Scientist: The target is a molecular chaperone DnaJ family protein from the Rhizobium/Agrobacterium group: MDLQRRKLKVLEAKAFETLDLSPDATPEEIRSRYKQRLKMHHPDANHGERNSEDELRASIDAHKILKLNGFC

The starting antibody Fv, with heavy (HC) and light (LC) chains each numbered sequentially, is: VH: DVQLVESGGGLVQPGGSRKLSCAASGFTFSDHFMHWVRQAPEMGLEWVAYILPDIDYTYYGDTVKGRFTISRDNPKNTLFLQMTSLRSEDTAMYYCARDADFLSSSDYPLDYWGQGTSVTVSS VL: NIMLTQSPSSLAVSAGERVTMSCKSTQSLYSSSYKKNRLAWYQQKPGQSPKLLIYWASNRHSGVPDRFTGSGSGTDFTLTINSVQPEDLAVYYCHQLWEPQTFGGGTKLEIK

Modelled complex:
């Protein structure tokens, strides 16, 4: 297996896992789940919960990876 | 080549309203979080608000929450701050700032700032 | 809310001297998920807007001279200028990036 392809696929797989989506998710499903996670982890809803702020950041990072690689 | 140019400041009476604008160029505006930060005379910096590229997601500092609204027009590369119920303590230089991209090799918190626009709240 | 206390509030030094300034937070700024401290340093020269110097406590922003060094972890952070130059006259701010974001009160550096 190509190590470069496995590394890229690993990051994409982690991004789908972060968003709790199948790799077969449509662009619309990715964007919808992304917005749902942003709302779930919004600072106003979580009153300084540091884990929730890290989850917010993880959701943003996951969306960026999928967008840069053409999934959404 | 990144430029952020604020406008719309000036003198306003207490209880009044004012809308600030920030014109962006030299980067893909629609990919970045955008922030407002203010600096009162002889005072330090205070973070005011941010907005994600998705205009449905905003967050405000406690001192402005409920009175200020951040928005953006991505096709026009413009950031806005609608201020209402203005108070003397809102007197400040208002800066527009760009959030760094976390996944780029140059991840920075607020990597570019405009020159600011001054708002004075006085009767 | 996380408060940042900077010290000293001001200082004056001769060109070529080493300067150290402190930023202390009321809570740890370390993110275990990212293994980074969410703290930045900015320089504001007279009549100018702030400019980013240091991000994630110790990473130098592009174009920032090597004489600027950020260090520290958790609640205690330091900005060091190893050989101060006349152009370093400015106020230096620390900034924490947990929500809501806050800035320190600043350290004013003057050159004798």
């Amino acid at each position: 297996m190509d190590l470069q392809r496995r590394k890229l696929k690993v990051l994409e797989a982690k991004a789908f896992e972060t968003l709790d989506l199948s790799p077969d998710a449509t662009p619309e499903e990715i964007r919808s789940r992304y917005k749902q996670r942003l709302k779930m982890h919004h600072p106003d809803a979580n009153h300084g919960e540091r884990n929730s702020e890290d989850e917010l950041r993880a959701s943003i990072d996951a969306h960026k990876i999928l967008k840069l690689n053409g999934f959404c | 080549d990144v430029q952020l140019v604020e406008s719309g400041g000036g003198l306003v009476q207490p209880g009044g309203s004012r809308k600030l604008s920030c014109a962006a160029s030299g980067f893909t505006f629609s990919d970045h979080f955008m922030h407002w930060v203010r600096q009162a005379p002889e005072m330090g910096l205070e973070w005011v608000a941010y907005i994600l590229p998705d205009i449905d997601y905003t967050y405000y500092g406690d001192t402005v929450k409920g009175r200020f609204t951040i928005s953006r027009d991505n096709p026009k590369n413009t950031l806005f701050l609608q201020m209402t119920s203005l108070r003397s303590e809102d007197t400040a230089m208002y800066y527009c700032a760009r959030d760094a991209d976390f996944l780029s090799s140059s991840d920075y918190p607020l990597d570019y700032w405009g020159q600011g626009t001054s708002v004075t709240v006085s009767s | 809310n996380i408060m940042l206390t900077q010290s000293p509030s001001s200082l004056a030094v001769s060109a070529g001297e080493r300067v150290t300034m402190s930023c202390k937070s009321t809570q740890s700024l370390y993110s275990s998920s990212y293994k980074k401290n969410r703290l930045a340093w900015y320089q504001q020269k007279p009549g100018q807007s702030p400019k980013l110097l240091i991000y994630w406590a110790s990473n130098r922003h592009s174009g920032v001279p090597d004489r600027f060094t950020g260090s520290g972890s958790g609640t205690d952070f330091t900005l060091t200028i190893n050989s101060v130059q006349p152009e370093d006259l400015a106020v230096y701010y620390c900034h924490q990036l947990w929500e809501p974001q806050t800035f320190g009160g600043g350290t004013k550096l003057e050159i004798k």

Colleague: All structures and binding effects here are predicted, not measured.

Scientist: What do HC D31R and LC E99Y do?

Colleague: HC Asp31 forms a salt bridge with target Lys67, while LC Glu99 touches target Pro43 and has a backbone hydrogen bond to Glu53. The mutant is predicted to be strongly deleterious. No reliable binding arrangement emerges, though arginine might repel Lys67.

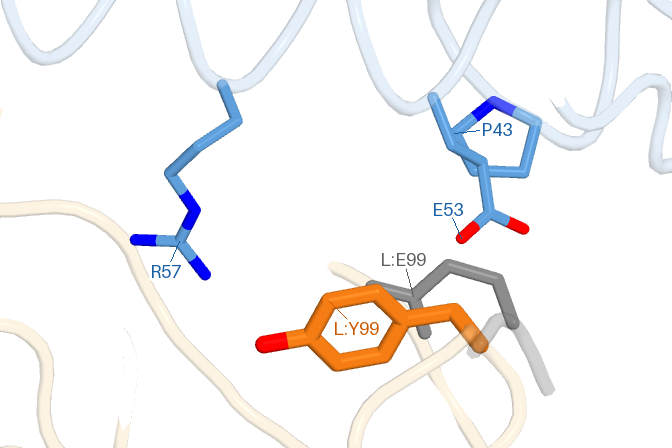
LC E99Y, with the old side chain gray, the new orange, and target Pro43, Glu53 and Arg57 blue. Throughout, dashed lines are the polar contacts of just the one model drawn; a bond that most other predictions lack is treated as absent in the text.

Scientist: And HC D54S, Y57N and F102K?

Colleague: HC Asp54 pairs with target Lys35, HC Tyr57 rests against target Leu38 and His42, and HC Phe102 has no lasting contact. This is a large predicted loss. The binder's placement becomes uncertain, perhaps from losing both a charge pair and a ring.

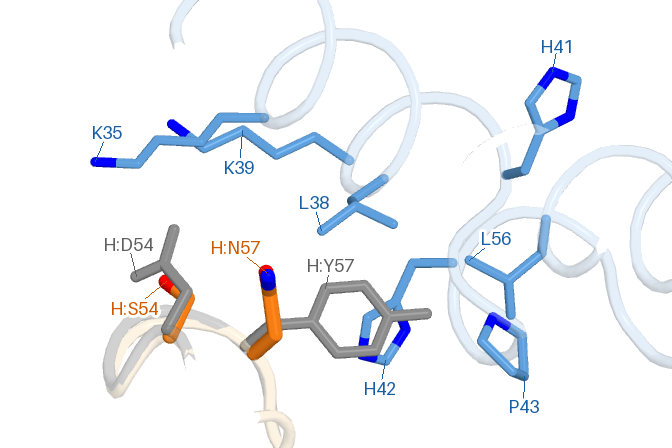
HC Y57N and D54S, overlaid on the earlier pose, near target Lys35, Leu38 and His42.

Scientist: What about HC S106G?

Colleague: HC Ser106, in CDR-H3, makes no consistent contact. The edit is predicted to be beneficial and enters the baseline. Glycine gains a backbone hydrogen bond to target Asp61, HC Tyr108 bonds to target Asp61 and the Arg57 backbone, and HC Asp99 pairs with target Lys64. Glycine's flexibility probably lets the loop settle closer.

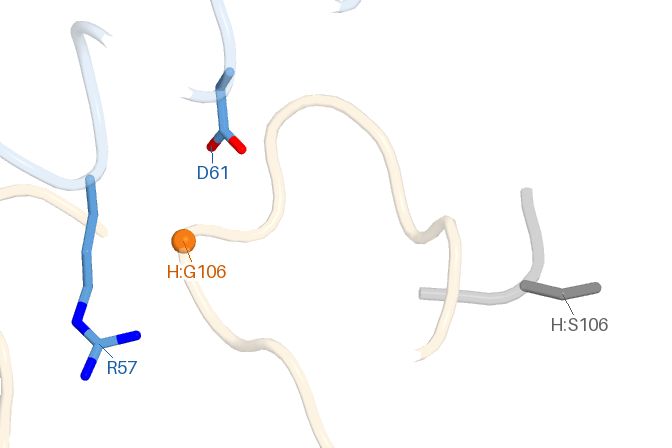
HC S106G near target Arg57 and Asp61, with the old binder overlaid on the new pose.

Scientist: HC Y59L with L103S?

Colleague: HC Tyr59 covers target His42, Pro43 and Asp44, and HC Leu103 meets target Lys64 and Leu68. The pair is expected to hurt badly. No dependable complex results, possibly because both side chains shrink.

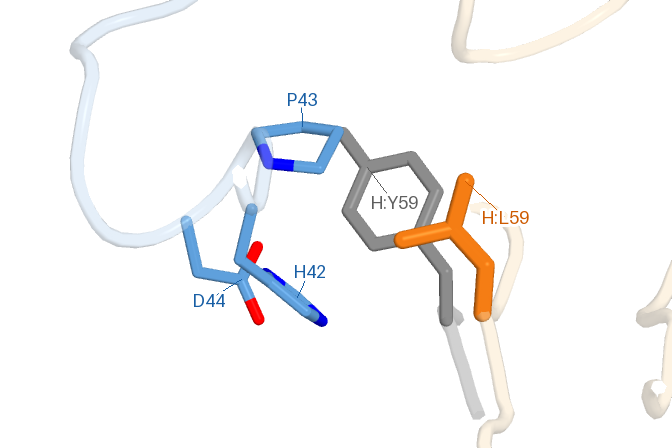
HC Y59L beside target His42, Pro43 and Asp44.

Scientist: How about HC Y57F with LC S33L and E99P?

Colleague: HC Tyr57 contacts target Leu38 and His42, LC Ser33 hydrogen-bonds to target Asp54, and LC Glu99 sits near the like-charged target Glu53. A large predicted gain makes this the baseline. Phenylalanine also reaches target Leu56, leucine lies against Asp54, and proline meets Pro43, Gly48 and Glu53. LC Ser28 gains a backbone hydrogen bond to target Arg50. Better nonpolar fit and less repulsion may contribute, but no edit can be credited alone.

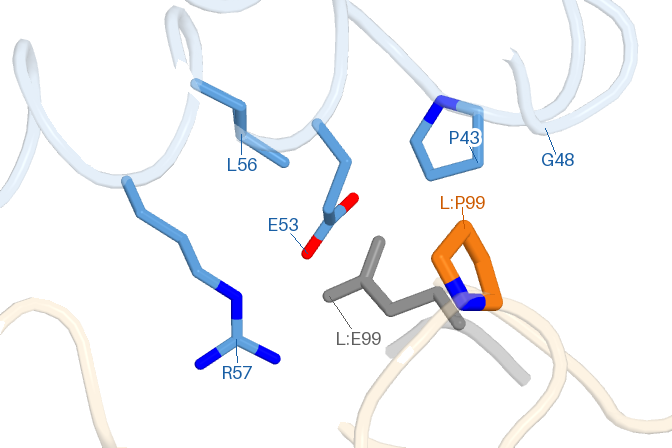
LC E99P near target Pro43, Gly48 and Glu53.

Scientist: HC Y50R and F57L, plus LC R38M?

Colleague: HC Tyr50 grazes target Pro43 and Leu56, HC Phe57 covers target Leu38, His42 and Leu56, and LC Arg38 pairs with target Asp54. The mutant is predicted to be very harmful. The new arginine pairs with target Glu53 but approaches the positive Arg57, leucine misses Leu56, and methionine loses the Asp54 bridge. Those costs probably outweigh the added contacts.

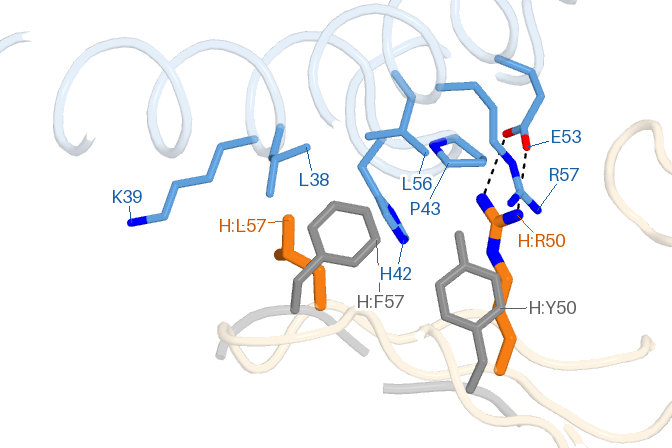
HC F57L and Y50R among target Leu38, His42, Glu53, Leu56 and Arg57.

Scientist: HC Y50L and Y59S with LC S31A?

Colleague: Both HC tyrosines lie by target Pro43, and LC Ser31 hydrogen-bonds to target Asp54. The predicted loss is large. Without a trustworthy pose, lost ring contacts and the missing serine hydroxyl are only suspects.

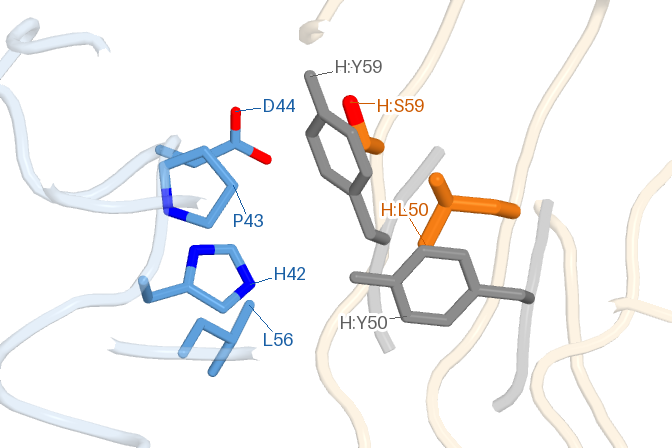
HC Y59S and Y50L near target His42, Pro43, Asp44 and Leu56.

Scientist: What of HC S105D with LC S32T and L97F?

Colleague: The original residues lightly brush the target: HC Ser105 at Asp61, LC Ser32 at Asp54, and LC Leu97 at Glu53 and Arg57. These edits are expected to hurt greatly. Threonine stays marginal, the other two make no lasting contact, and HC Gly106 loses its bond to Asp61. The added acid may push that loop away.

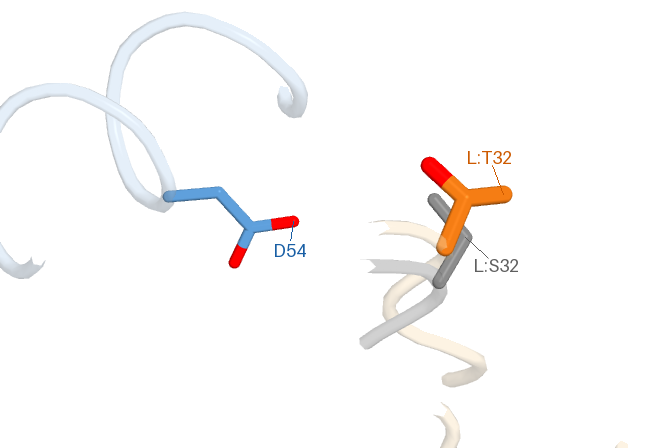
LC S32T beside target Asp54.

Scientist: HC Y59N with LC S31R and L33Y?

Colleague: HC Tyr59 spans target His42 to Asp44, while LC Ser31 and Leu33 meet target Asp54. The combination is predicted to be severely deleterious. Its pose is unresolved, perhaps through losing the HC ring or crowding Asp54.

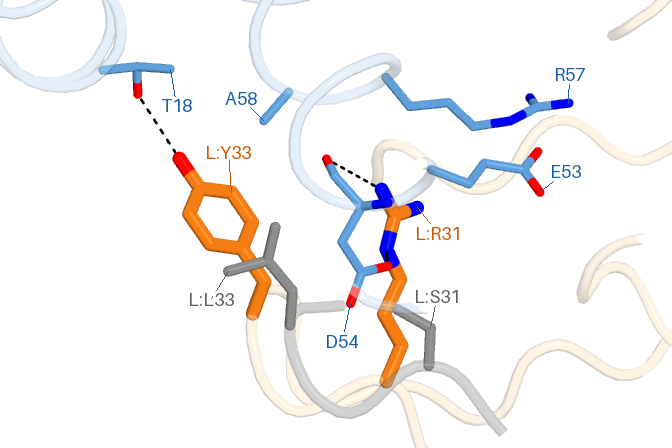
LC S31R and L33Y near target Glu53, Asp54, Arg57 and Ala58.

Scientist: LC R38Y by itself?

Colleague: LC Arg38 bridges to target Asp54, though close to the positive Arg57. Replacing it brings a large predicted loss. Tyrosine touches target Glu53 and Asp54 but cannot pair charges, and HC Gly106 loses its bond. As with methionine, the missing positive charge seems to matter.

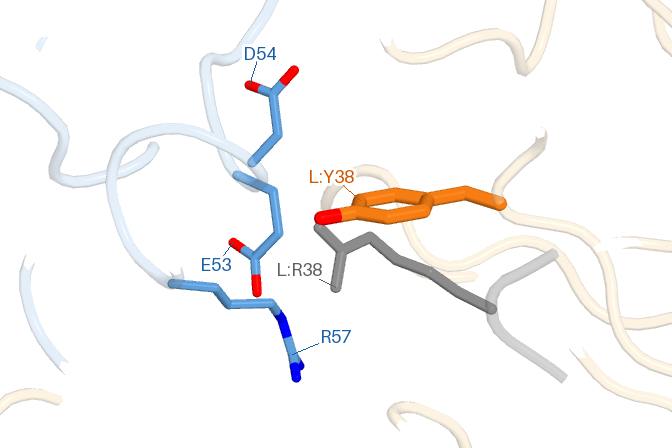
LC R38Y near target Glu53, Asp54 and Arg57.

Scientist: HC D107G and Y108Q?

Colleague: HC Asp107 has no stable target partner, whereas HC Tyr108 lies against target Arg57 and Ile60 and bonds to Asp61. The mutant is predicted to be highly harmful. Neither replacement holds the target, suggesting that glutamine cannot stand in for the ring and hydroxyl.

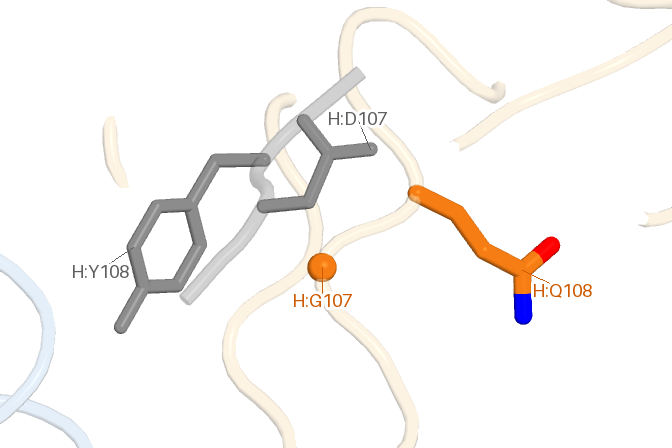
HC Y108Q and D107G, with the old binder overlaid on the new pose.

Scientist: And HC I55V?

Colleague: HC Ile55 contacts target Lys35 and Leu38. The edit is predicted to be neutral, so the baseline keeps isoleucine. Valine meets the same residues, so the extra methyl appears dispensable.

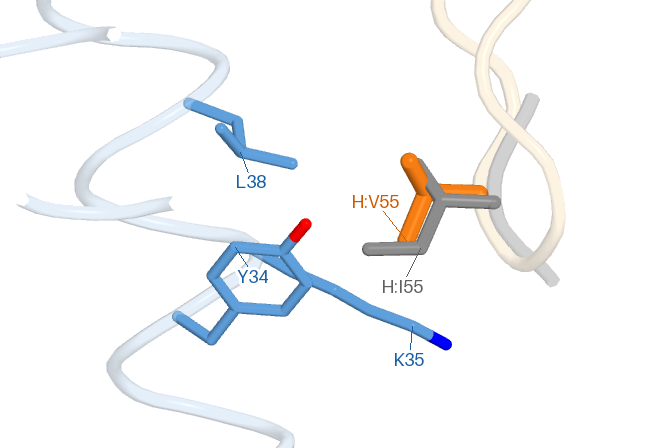
HC I55V beside target Tyr34, Lys35 and Leu38.

Scientist: What does HC D107G do alone?

Colleague: HC Asp107 has no persistent contact to lose. Still, the edit is expected to hurt, though less than the double mutant. Glycine adds no contact, HC Gly106 loses its bond to target Asp61, and LC Pro99 leaves target Gly48. The aspartate may help shape CDR-H3.

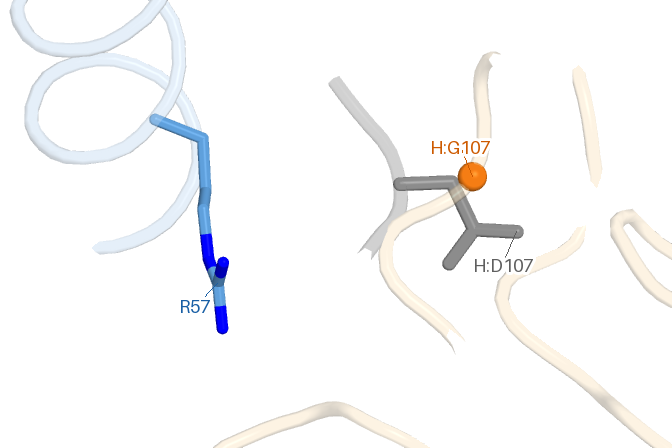
HC D107G near target Arg57.

Scientist: HC F33L with D99E?

Colleague: HC Phe33 rests on target Ile60, and HC Asp99 pairs with target Lys64. Together the edits are predicted to be helpful and join the baseline. Leucine only skims target Arg57, Ile60 and Lys64, while glutamate bridges to Arg57 instead of Lys64. Its longer reach may suit that partner, but neither edit is isolated.

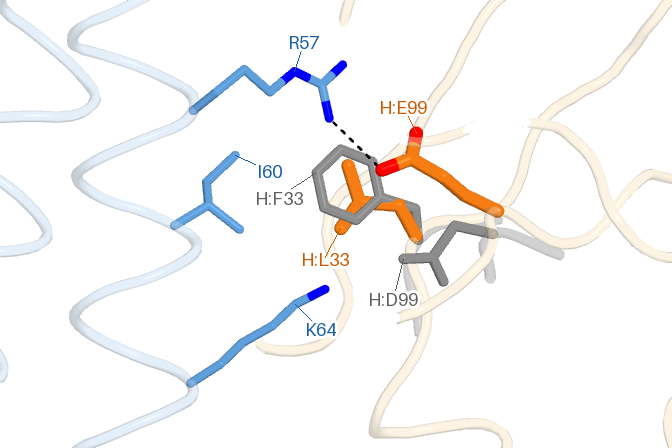
HC F33L and D99E near target Arg57, Ile60 and Lys64.

Scientist: HC L52Y, S104H and Y108G?

Colleague: HC Leu52 contacts target Leu38 and Ile60, HC Ser104 grazes target Leu11, Asp61 and Ile65, and HC Tyr108 holds target Arg57 and Asp61. The result is a large predicted loss. The new tyrosine bonds to target Glu53 and histidine meets Leu11, but glycine gives up the Asp61 bond. Several CDR-H2 contacts also vanish, perhaps displaced by the bulkier tyrosine.

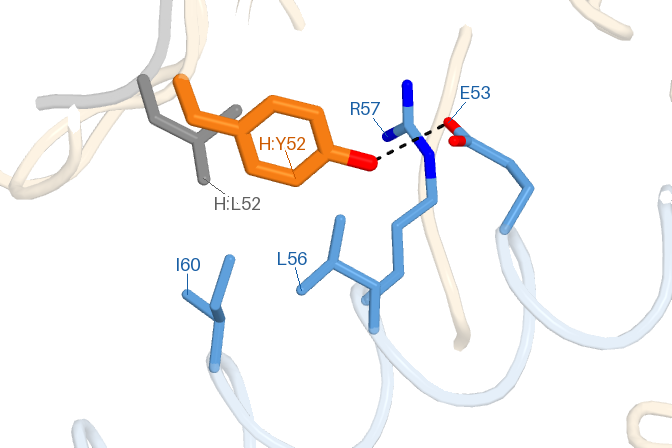
HC L52Y near target Glu53, Leu56, Arg57 and Ile60, with the old binder overlaid on the new pose.

Scientist: HC L33N and F57I with LC Y30F?

Colleague: HC Leu33 skims the target around Ile60, HC Phe57 covers target Leu38, His42 and Leu56, and LC Tyr30 brushes target Arg50. This mutant is expected to hurt considerably. Isoleucine retains only Leu38, while the other replacements stay peripheral, so the lost HC ring is a plausible cause.

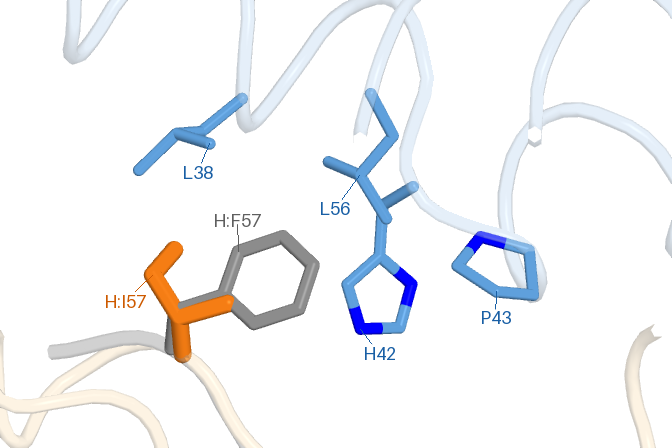
HC F57I near target Leu38, His42, Pro43 and Leu56.

Scientist: HC S104K with LC L33M and W98D?

Colleague: HC Ser104 makes only glancing contacts, LC Leu33 touches target Asp54, and LC Trp98 spreads over target Arg50, Glu53 and Asp54. The set is predicted to be strongly deleterious. Lysine finds no partner, methionine adds target Glu55 and Ala58, and aspartate pairs with Arg50 but leaves Glu53 and Asp54. A small acid probably fits this broad, partly acidic patch poorly.

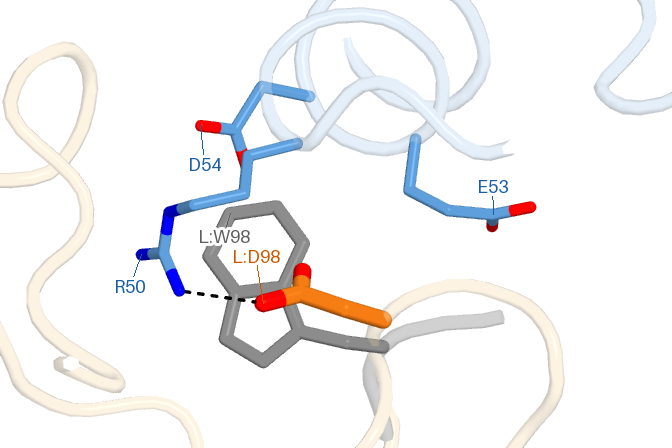
LC W98D near target Arg50, Glu53 and Asp54.

Scientist: Which design comes out best?

Colleague: The one carrying HC F33L, Y57F, D99E and S106G with LC S33L and E99P, a large predicted gain over the start: VH: DVQLVESGGGLVQPGGSRKLSCAASGFTFSDHLMHWVRQAPEMGLEWVAYILPDIDFTYYGDTVKGRFTISRDNPKNTLFLQMTSLRSEDTAMYYCAREADFLSSGDYPLDYWGQGTSVTVSS VL: NIMLTQSPSSLAVSAGERVTMSCKSTQSLYSSLYKKNRLAWYQQKPGQSPKLLIYWASNRHSGVPDRFTGSGSGTDFTLTINSVQPEDLAVYYCHQLWPPQTFGGGTKLEIK

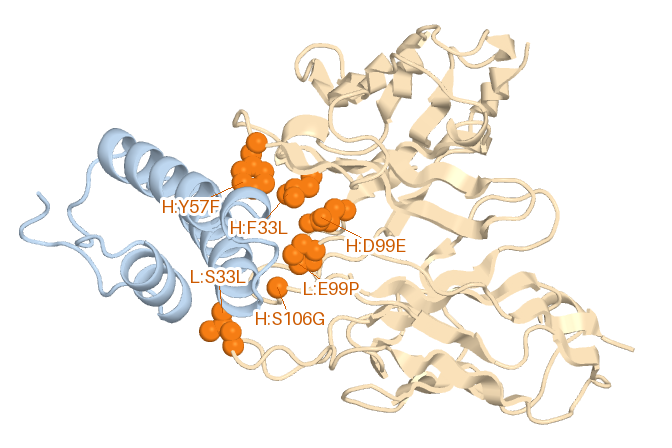
The final complex, with the target pale blue, the binder pale orange and changed side chains as orange spheres.

Scientist: So what does this target want?

Colleague: The predictions favor aromatic coverage: HC Phe57 on target Leu38, His42 and Leu56, HC Tyr59 on target His42 to Asp44, HC Tyr108 on target Arg57 and Asp61, and LC Trp98 on target Arg50, Glu53 and Asp54. Smaller nonpolar residues suit HC positions 52 and 55 and LC positions 33 and 99.

They also favor matched polar partners, with LC Arg38 and Ser31 facing target Asp54 and HC Glu99 facing target Arg57. Much of this rests on combined edits; single edits most clearly support LC Arg38 and HC Gly106 and Asp107.

The predictions argue against shrinking those aromatics, removing the positive charge beside target Asp54, or assuming that a loop residue without target contacts is free to change.